User: The target is an antitoxin Xre/MbcA/ParS-like toxin-binding domain-containing protein from Cyanobacteriota, possibly just one domain of it.

Target sequence: MVLLKAVRRAGEELGLKPQEIDQAIGKRARYSSSERLPKGNNRNFVRQMKVQIQSSMDPHTQQMMIASVLRLHRSLSALVGGDITLMRHWMATANRHTGGVPREQLQDPGQLVKLVQYLDAMRGRP

Starting nanobody, numbered sequentially like the target: QVQLVESGGGLVQPGGSLRLSCVDSRSIAIASDMNWYRQAPGKERELVAALTIDGRTDYADSVKGRFTISRDNAKNTVYLQMRDLKPEDTAVYYCNLDFLGSVDSLPWGQGTQVTVSS

The predicted pose of the binder on its target:
């Protein structure tokens, strides 16, 4: 899927680990090592867990998250002239206008929208 | 880690002019809202001039028409051109960069003293 590759690339430039961007878009949930696995064919169990977690996010919400991460990346990149170091710094640093750490806020749909709205407003957009 | 160095202050007669400079050690001014503040003895720090990342300016009423904020991105420098200086402009002047709301500590430098006296 072209959008999935694009959003993972955007996440990398924003300083997210692969697991963090996948979690934000509903592609992967963290697998606990304390979870007991059936003996024998545990590869199928792990595959089923990944599929269930991936499908648990509403498809509409998933599309909104993907679009919002791509918009966040585009808006932040435009503001900092494509400087990836500045983008990662902004994402990782607590923010008095957005009310949290953008890298953490990205995981929540409502807070992600707030990040996008803030960055668009800093560009002078309605 | 952002360090700001203000300069250009001094002693000037009423009606005189000064140009303050603010140099940004990490070159983030291009992506920041930029502000000049001043603080007179015994008073709170007050906003004097602002320049948004998209180029809009705003000024305190007391300096409007006399002060001009600008930037030179090639030199990573923000300027405050002050004209028609008055005794009430006497203060320590500070620049401040607001990098898209980041709470990075230490946006304040040492400041530069402007003294307007006859």
């Amino acid at each position: 899927m072209v959008l999935l590759k694009a959003v993972r690339r955007a996440g990398e430039e924003l300083g997210l680990k692969p697991q963090e961007i996948d979690q934000a878009i509903g592609k992967r949930a963290r697998y606990s090592s304390s979870e007991r696995l059936p003996k024998g064919n545990n590869r199928n169990f792990v595959r089923q867990m990944k599929v269930q977690i991936q499908s648990s996010m509403d498809p509409h919400t998933q599309q909104m998250m993907i679009a919002s991460v791509l918009r966040l990346h585009r808006s932040l990149s435009a503001l900092v002239g494509g400087d990836i170091t500045l983008m990662r710094h902004w994402m990782a640093t607590a923010n008095r206008h957005t009310g949290g750490v953008p890298r953490e806020q990205l995981q929540d749909p409502g807070q992600l929208v707030k990040l996008v709205q803030y960055l668009d407003a800093m560009r002078g957009r309605p | 880690q952002v360090q700001l160095v203000e300069s250009g202050g001094g002693l000037v007669q009423p009606g005189g002019s000064l140009r303050l400079s603010c140099v940004d050690s990490r070159s983030i001014a291009i992506a920041s809202d930029m502000n000049w503040y001043r603080q007179a003895p015994g008073k709170e720090r007050e906003l004097v001039a602002a320049l948004t990342i998209d180029g809009r300016t705003d000024y305190a009423d007391s300096v409007k028409g006399r002060f001009t904020i600008s930037r030179d991105n090639a030199k990573n420098t923000v300027y405050l051109q002050m004209r028609d200086l008055k005794p009430e402009d006497t203060a320590v002047y500070y620049c401040n960069l607001d990098f898209l709301g980041s709470v990075d500590s230490l946006p304040w430098g040492q400041g530069t003293q402007v003294t307007v006296s006859s």

Reply: All structures and outcomes here are model predictions, untested by experiment.

User: True or false: compared with the starting nanobody, D98K+D104S+S105P changes predicted binding very little.

Reply: False; predicted binding improves, and this becomes the baseline. All three substitutions lie in CDR3. K98 gives up the salt bridge to target R96, but the pose shifts and binder D33 takes it over. S104 hydrogen-bonds to target H89 through a backbone contact and rests against T93, while P105 only grazes H89. Binder V2 and I53 also reach target L86 and R125, though A31 leaves target V80. With so much moving, no single substitution can take the credit.

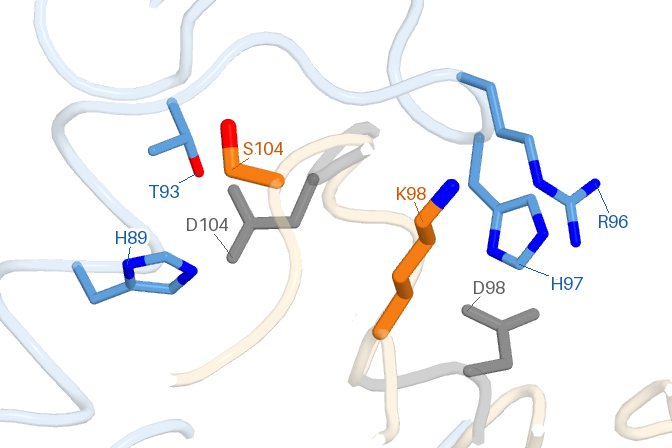
D104S and D98K near target H89, T93 and R96, with old side chains gray, new ones orange and target residues blue. The close-ups each come from a single predicted structure, whose polar contacts are dashed; the text goes by what most predictions agree on, which may be fewer bonds.

User: Does F99R+L100M raise, lower or preserve predicted binding?

Reply: It lowers it sharply, leaving no reliable placement for the binder. In the baseline, these CDR3 residues cover a largely hydrophobic patch: F99 meets target V80, L86, H89 and W90, and L100 meets L79, W90 and M122. Arginine probably suits that surface poorly, though methionine may share the blame.

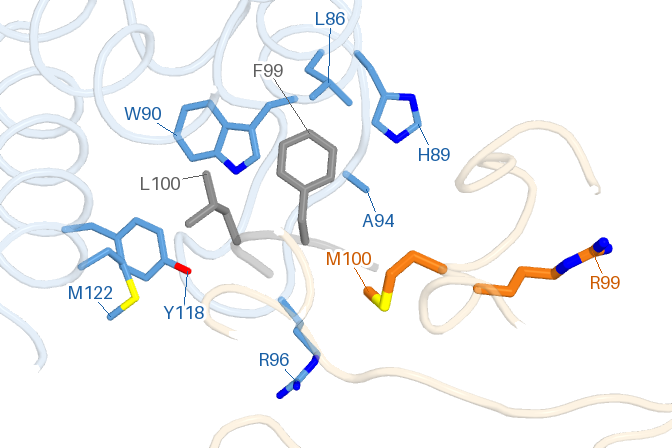
L100M and F99R overlaid on the earlier pose, near target L86, W90 and M122.

User: Would A31L+M34L hurt how this binder sticks to the target?

Reply: No, it's predicted to help, and both substitutions carry forward. In CDR1, A31 has no stable target contact, whereas the longer L31 reaches target L79, plausibly extending the hydrophobic interface. Position 34 stays off the target either way, so any contribution from it would be indirect.

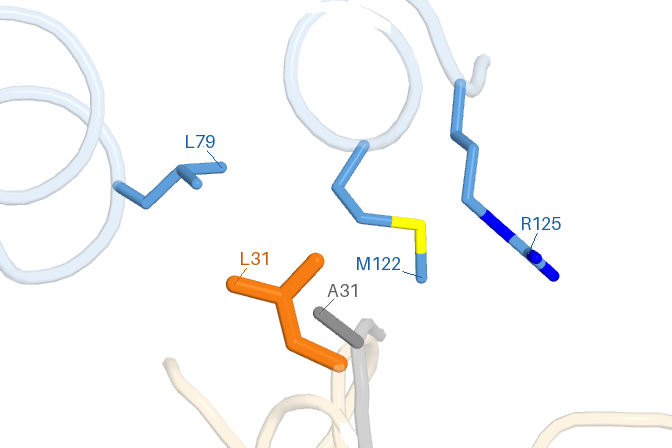
A31L beside target L79, M122 and R125.

User: Could L100N+G101Y give the binder a tighter hold?

Reply: No, the predicted hold is far looser, with no convincing complex. Baseline L100 nestles among target L79, W90, Y118 and M122, with backbone hydrogen bonds to W90, N95 and Y118, while G101 pairs backbone to backbone with target R96. Asparagine likely fills that greasy pocket poorly, and tyrosine may crowd the neighboring loop.

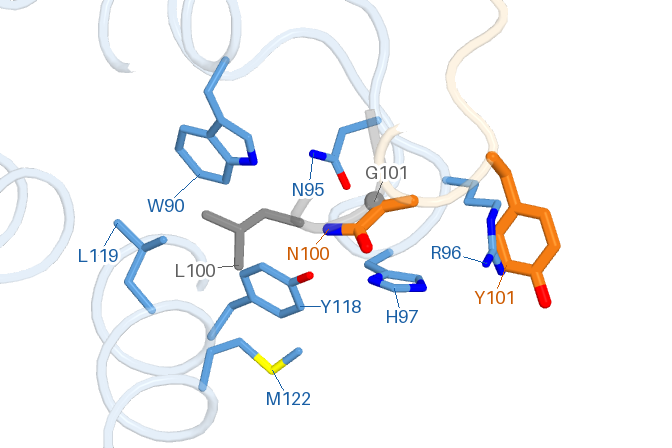
L100N and G101Y overlaid on the earlier pose, near target W90, R96 and Y118.

User: True or false: G101D+V103I changes predicted binding very little.

Reply: True, and the baseline stays. Both CDR3 positions keep their backbone bonds, 101 to target R96 and 103 to A94. D101 adds a salt bridge to R96, a hydrogen bond to Y118 and contact with H97, and I103 also touches R96. Meanwhile, binder L100 loses its side-chain contact with target Y118. The cost of burying an aspartate may offset the gains.

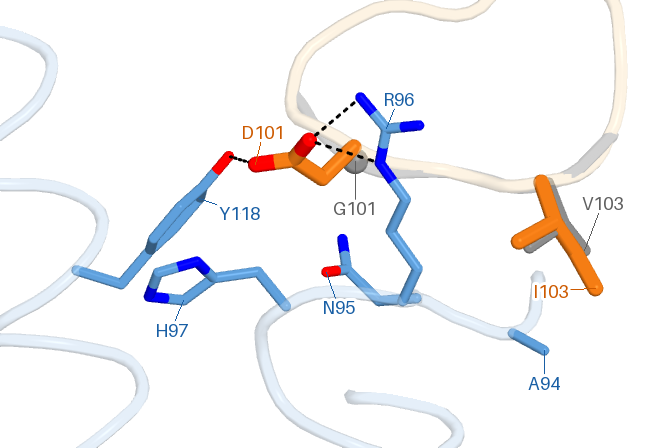
G101D and V103I beside target A94, R96, H97 and Y118.

User: Does V103G+L106M raise, lower or preserve predicted binding?

Reply: It lowers it greatly. G103 keeps the backbone bond to target A94 but has no side chain to lay against it. M106, also in CDR3, touches target L86 and H89 just as leucine does. Binder S102 and S104 both lose target T93, with S102 bonding to H89 instead, and framework R71 comes close to the like-charged target R125. Glycine may loosen the loop, but its effect isn't isolated.

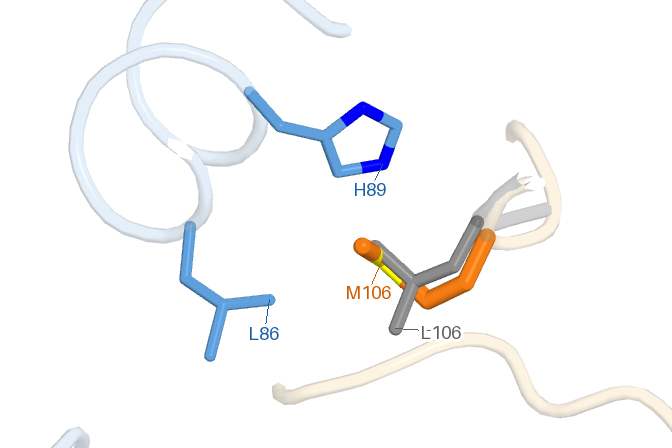
L106M beside target L86 and H89.

User: Would L31A+L34D+V103I hurt binding?

Reply: Yes, it's predicted to hurt badly. A31 loses target L79 and only brushes R125, and binder I28, L100 and S102 lose contacts with target L86, Y118 and T93, respectively. I103 keeps target A94 and adds R96, as in the neutral fifth round, so suspicion falls on CDR1. Position 34 still makes no target contact, but it usually points into a nanobody's core, where aspartate could unsettle the fold.

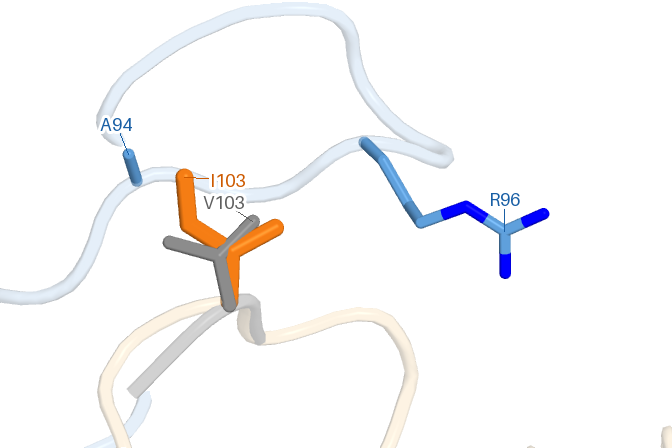
V103I beside target A94 and R96.

User: Could L31F+G101T tighten the hold?

Reply: No, the predicted hold is looser. F31 keeps target L79 and adds M122. T101 keeps the backbone bond to target R96, leans against R96 and H97, and hydrogen-bonds to N95 and Y118. These extra contacts don't explain the decline.

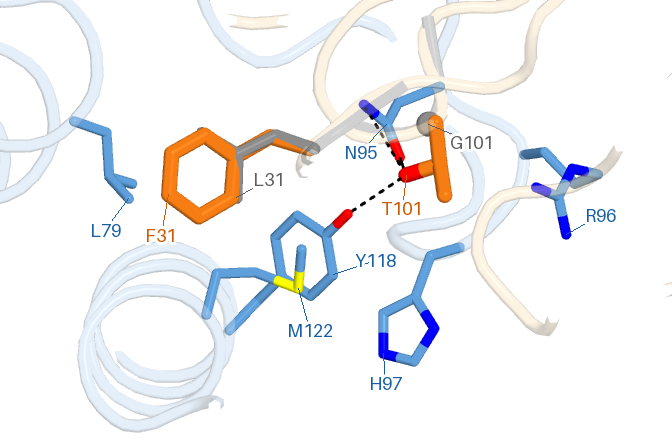
G101T and L31F near target L79, N95, R96, Y118 and M122.

User: True or false: L100K+L106I changes predicted binding very little.

Reply: False; predicted binding deteriorates severely, and no dependable pose emerges. Lysine would bring a charge into L100's pocket by target W90 and M122, a likely penalty. Isoleucine keeps position 106 hydrophobic, though its branching could alter the fit against target L86 and H89.

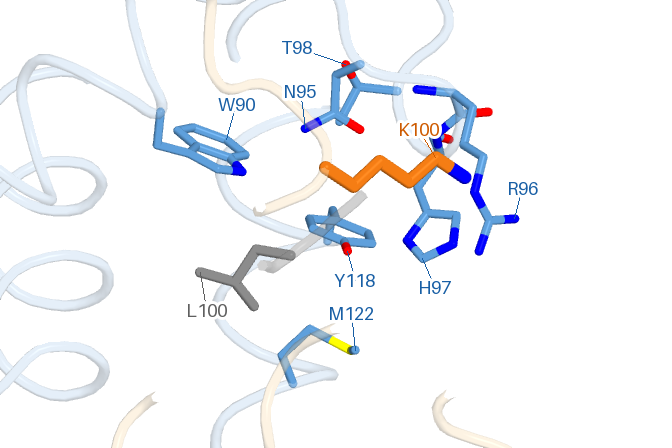
L100K overlaid on the earlier pose, near target W90, Y118 and M122.

User: Does L100Y+P105S raise, lower or preserve predicted binding?

Reply: It lowers it steeply, and the binder's position becomes uncertain. Tyrosine puts a large ring and a hydroxyl where leucine fits among target L79, W90, Y118 and M122. P105 hardly meets target H89, and serine is the starting residue there, so tyrosine seems the likelier cause, although proline may help shape the loop.

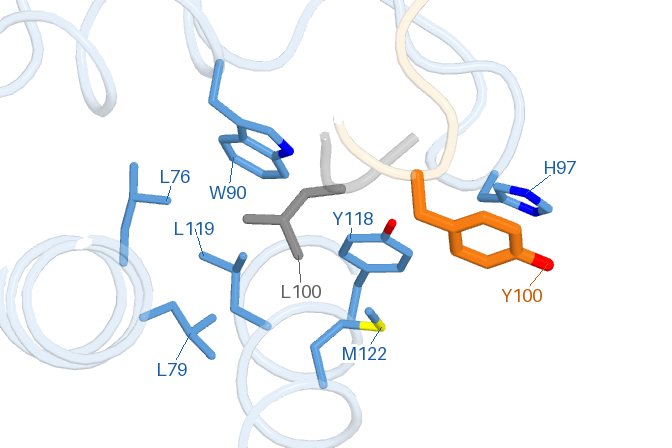
L100Y among target L79, W90, Y118 and M122.

User: Would I28V+S102Y+S104H hurt binding?

Reply: Yes, it's predicted to hurt a great deal, with no trustworthy complex. In the baseline, I28 in CDR1 touches target L86, S102 hydrogen-bonds to T93, and S104 sits against T93 with a backbone bond to H89. Two rings may not fit where the small serines lie, and valine has less reach than isoleucine.

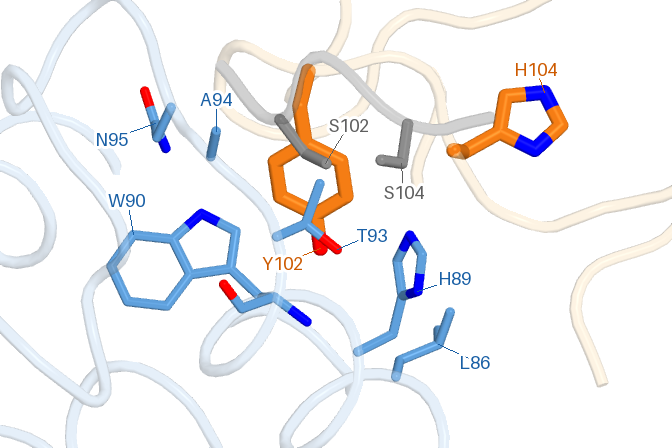
S102Y and S104H near target H89, W90 and T93.

User: Could L100F+L106G tighten the hold?

Reply: No, the predicted hold is much looser, again without a settled pose. Glycine removes the side chain covering target L86 and H89. Phenylalanine keeps position 100 hydrophobic but may have the wrong shape for the pocket by target W90. Either could be responsible.

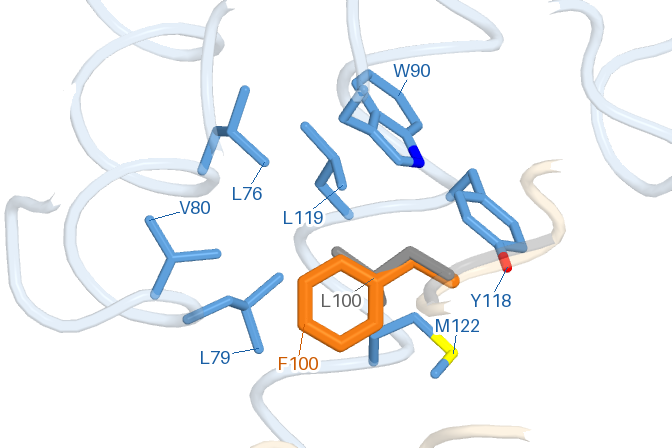
L100F among target L79, W90, Y118 and M122.

User: True or false: A29V+F99L changes predicted binding very little.

Reply: False; predicted binding improves, making this the new baseline. L99 keeps phenylalanine's contacts with target V80, L86 and W90 but drops H89. Position 29 in CDR1 stays off the target. Elsewhere, binder V2 loses target L86, L100 loses side-chain contact with Y118, and R26 loses a salt bridge to D83. The contacts don't account for the gain; leucine may sit more comfortably, or valine may steady CDR1.

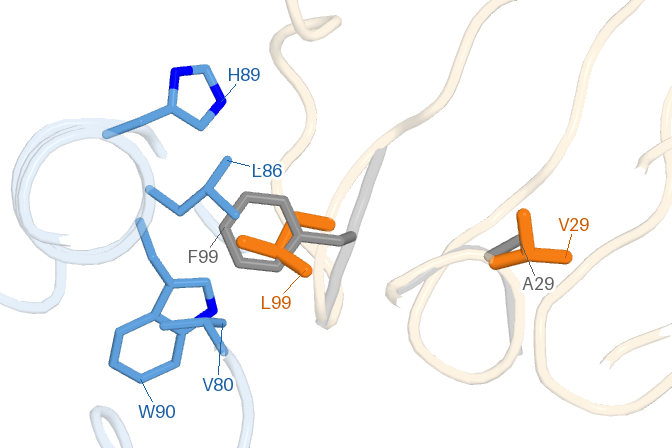
F99L and A29V, with target V80, L86, H89 and W90.

User: Does S102T+P105T raise, lower or preserve predicted binding?

Reply: It lowers it. T102 trades serine's hydrogen bond to target T93 for packing against W90 and T93. T105 skims target H89 much as proline does, but neighboring binder S104 loses its backbone bond to H89 and its contact with T93. The added methyl or the loss of proline's rigidity may displace this stretch of CDR3.

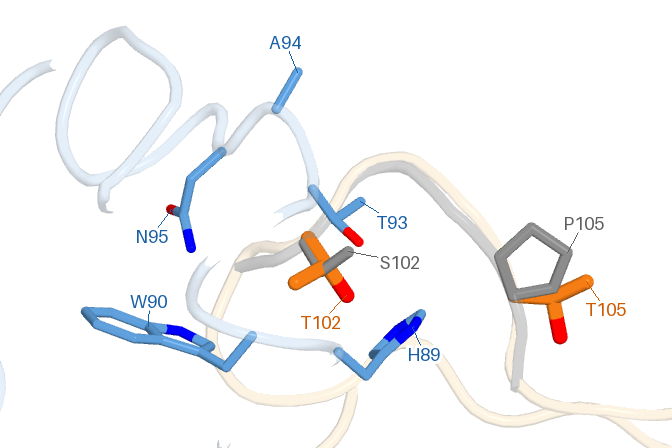
S102T and P105T near target H89, W90 and T93.

User: Would I53E+L100F hurt binding?

Reply: Yes, it's predicted to hurt heavily. In CDR2, I53 lies against target M122 and R125 and makes a backbone bond to R125; E53 replaces all that with a salt bridge to R125. F100 reaches further, adding target L76, V80, Y118 and L119, but the backbone bond to Y118 disappears and binder L99 loses V80. The ring may disturb the loop's seating, and the salt bridge may be a poor exchange for hydrophobic contact.

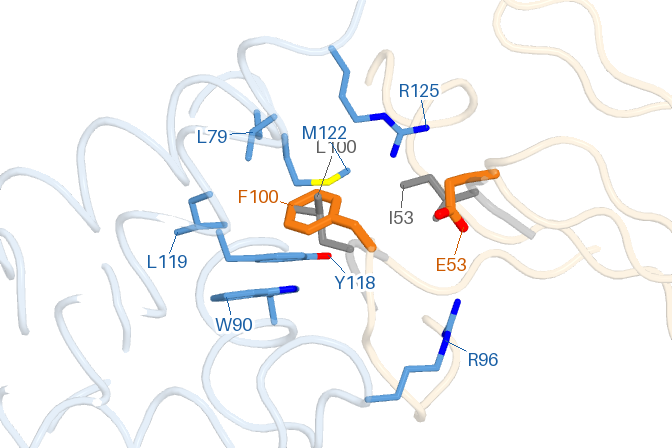
L100F and I53E near target W90, Y118, M122 and R125.

User: Could L99P+L100S tighten the hold?

Reply: No, the predicted hold is far looser, and the binder finds no reliable position. Both leucines covering target L79, V80, L86, W90 and M122 are gone. Serine probably leaves the pocket underfilled, while proline may bend the backbone that bonds to the target.

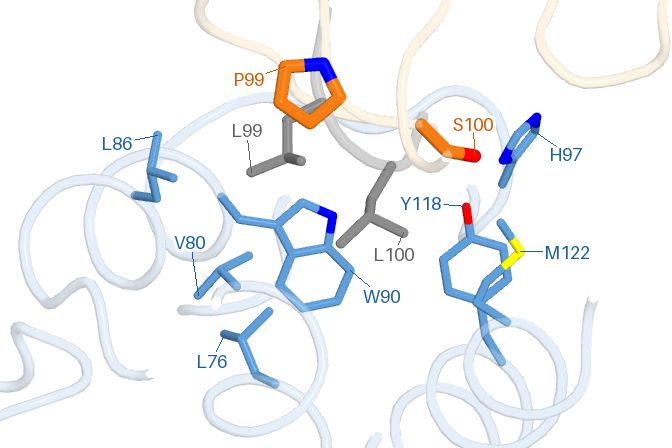
L100S and L99P overlaid on the earlier pose, near target V80, L86, W90 and M122.

User: Which design comes out best, and what does this target want from a binder?

Reply: The round thirteen baseline, which carries A29V+A31L+M34L+D98K+F99L+D104S+S105P. It is predicted to bind far better than the start, with a confidently modelled interface.

Final sequence: QVQLVESGGGLVQPGGSLRLSCVDSRSIVILSDLNWYRQAPGKERELVAALTIDGRTDYADSVKGRFTISRDNAKNTVYLQMRDLKPEDTAVYYCNLKLLGSVSPLPWGQGTQVTVSS

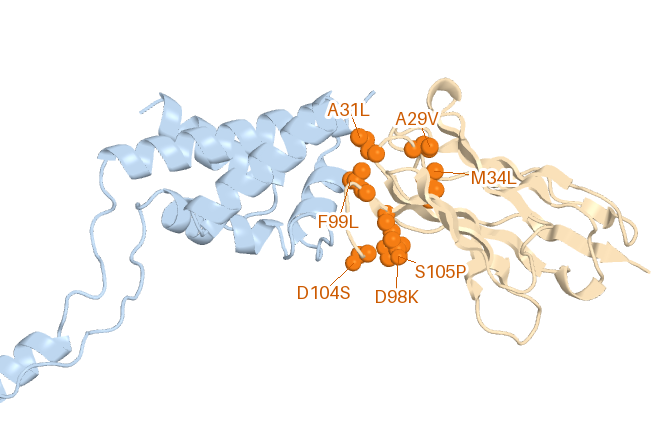
The final complex, with the target pale blue, the binder pale orange and side chains that differ from the start as orange spheres.

The predictions favor medium-sized hydrophobic side chains over the target's helical patch of L79, V80, L86, W90 and M122. Binder L99 and L100 form the center, surrounded by I28, L31, I53 and L106. Leucine looks especially important at 100: every variant replacing it fares far worse, though each also carries another substitution.

Along the target's T93 to R96 loop, the predictions favor preserved backbone bonds and compact side chains: glycine at binder 101, where aspartate appears tolerated, serines at 102 and 104, and valine or isoleucine at 103, with proline nearby at 105. Binder D33 supplies the salt bridge to target R96.

They disfavor designs with charge at binder 34, 53, 99 or 100, rings at 100 through 102 or at 104, or glycine at 103 or 106. Extra contacts alone don't ensure better predicted binding; keeping the central leucines and CDR3 backbone seated appears to matter more.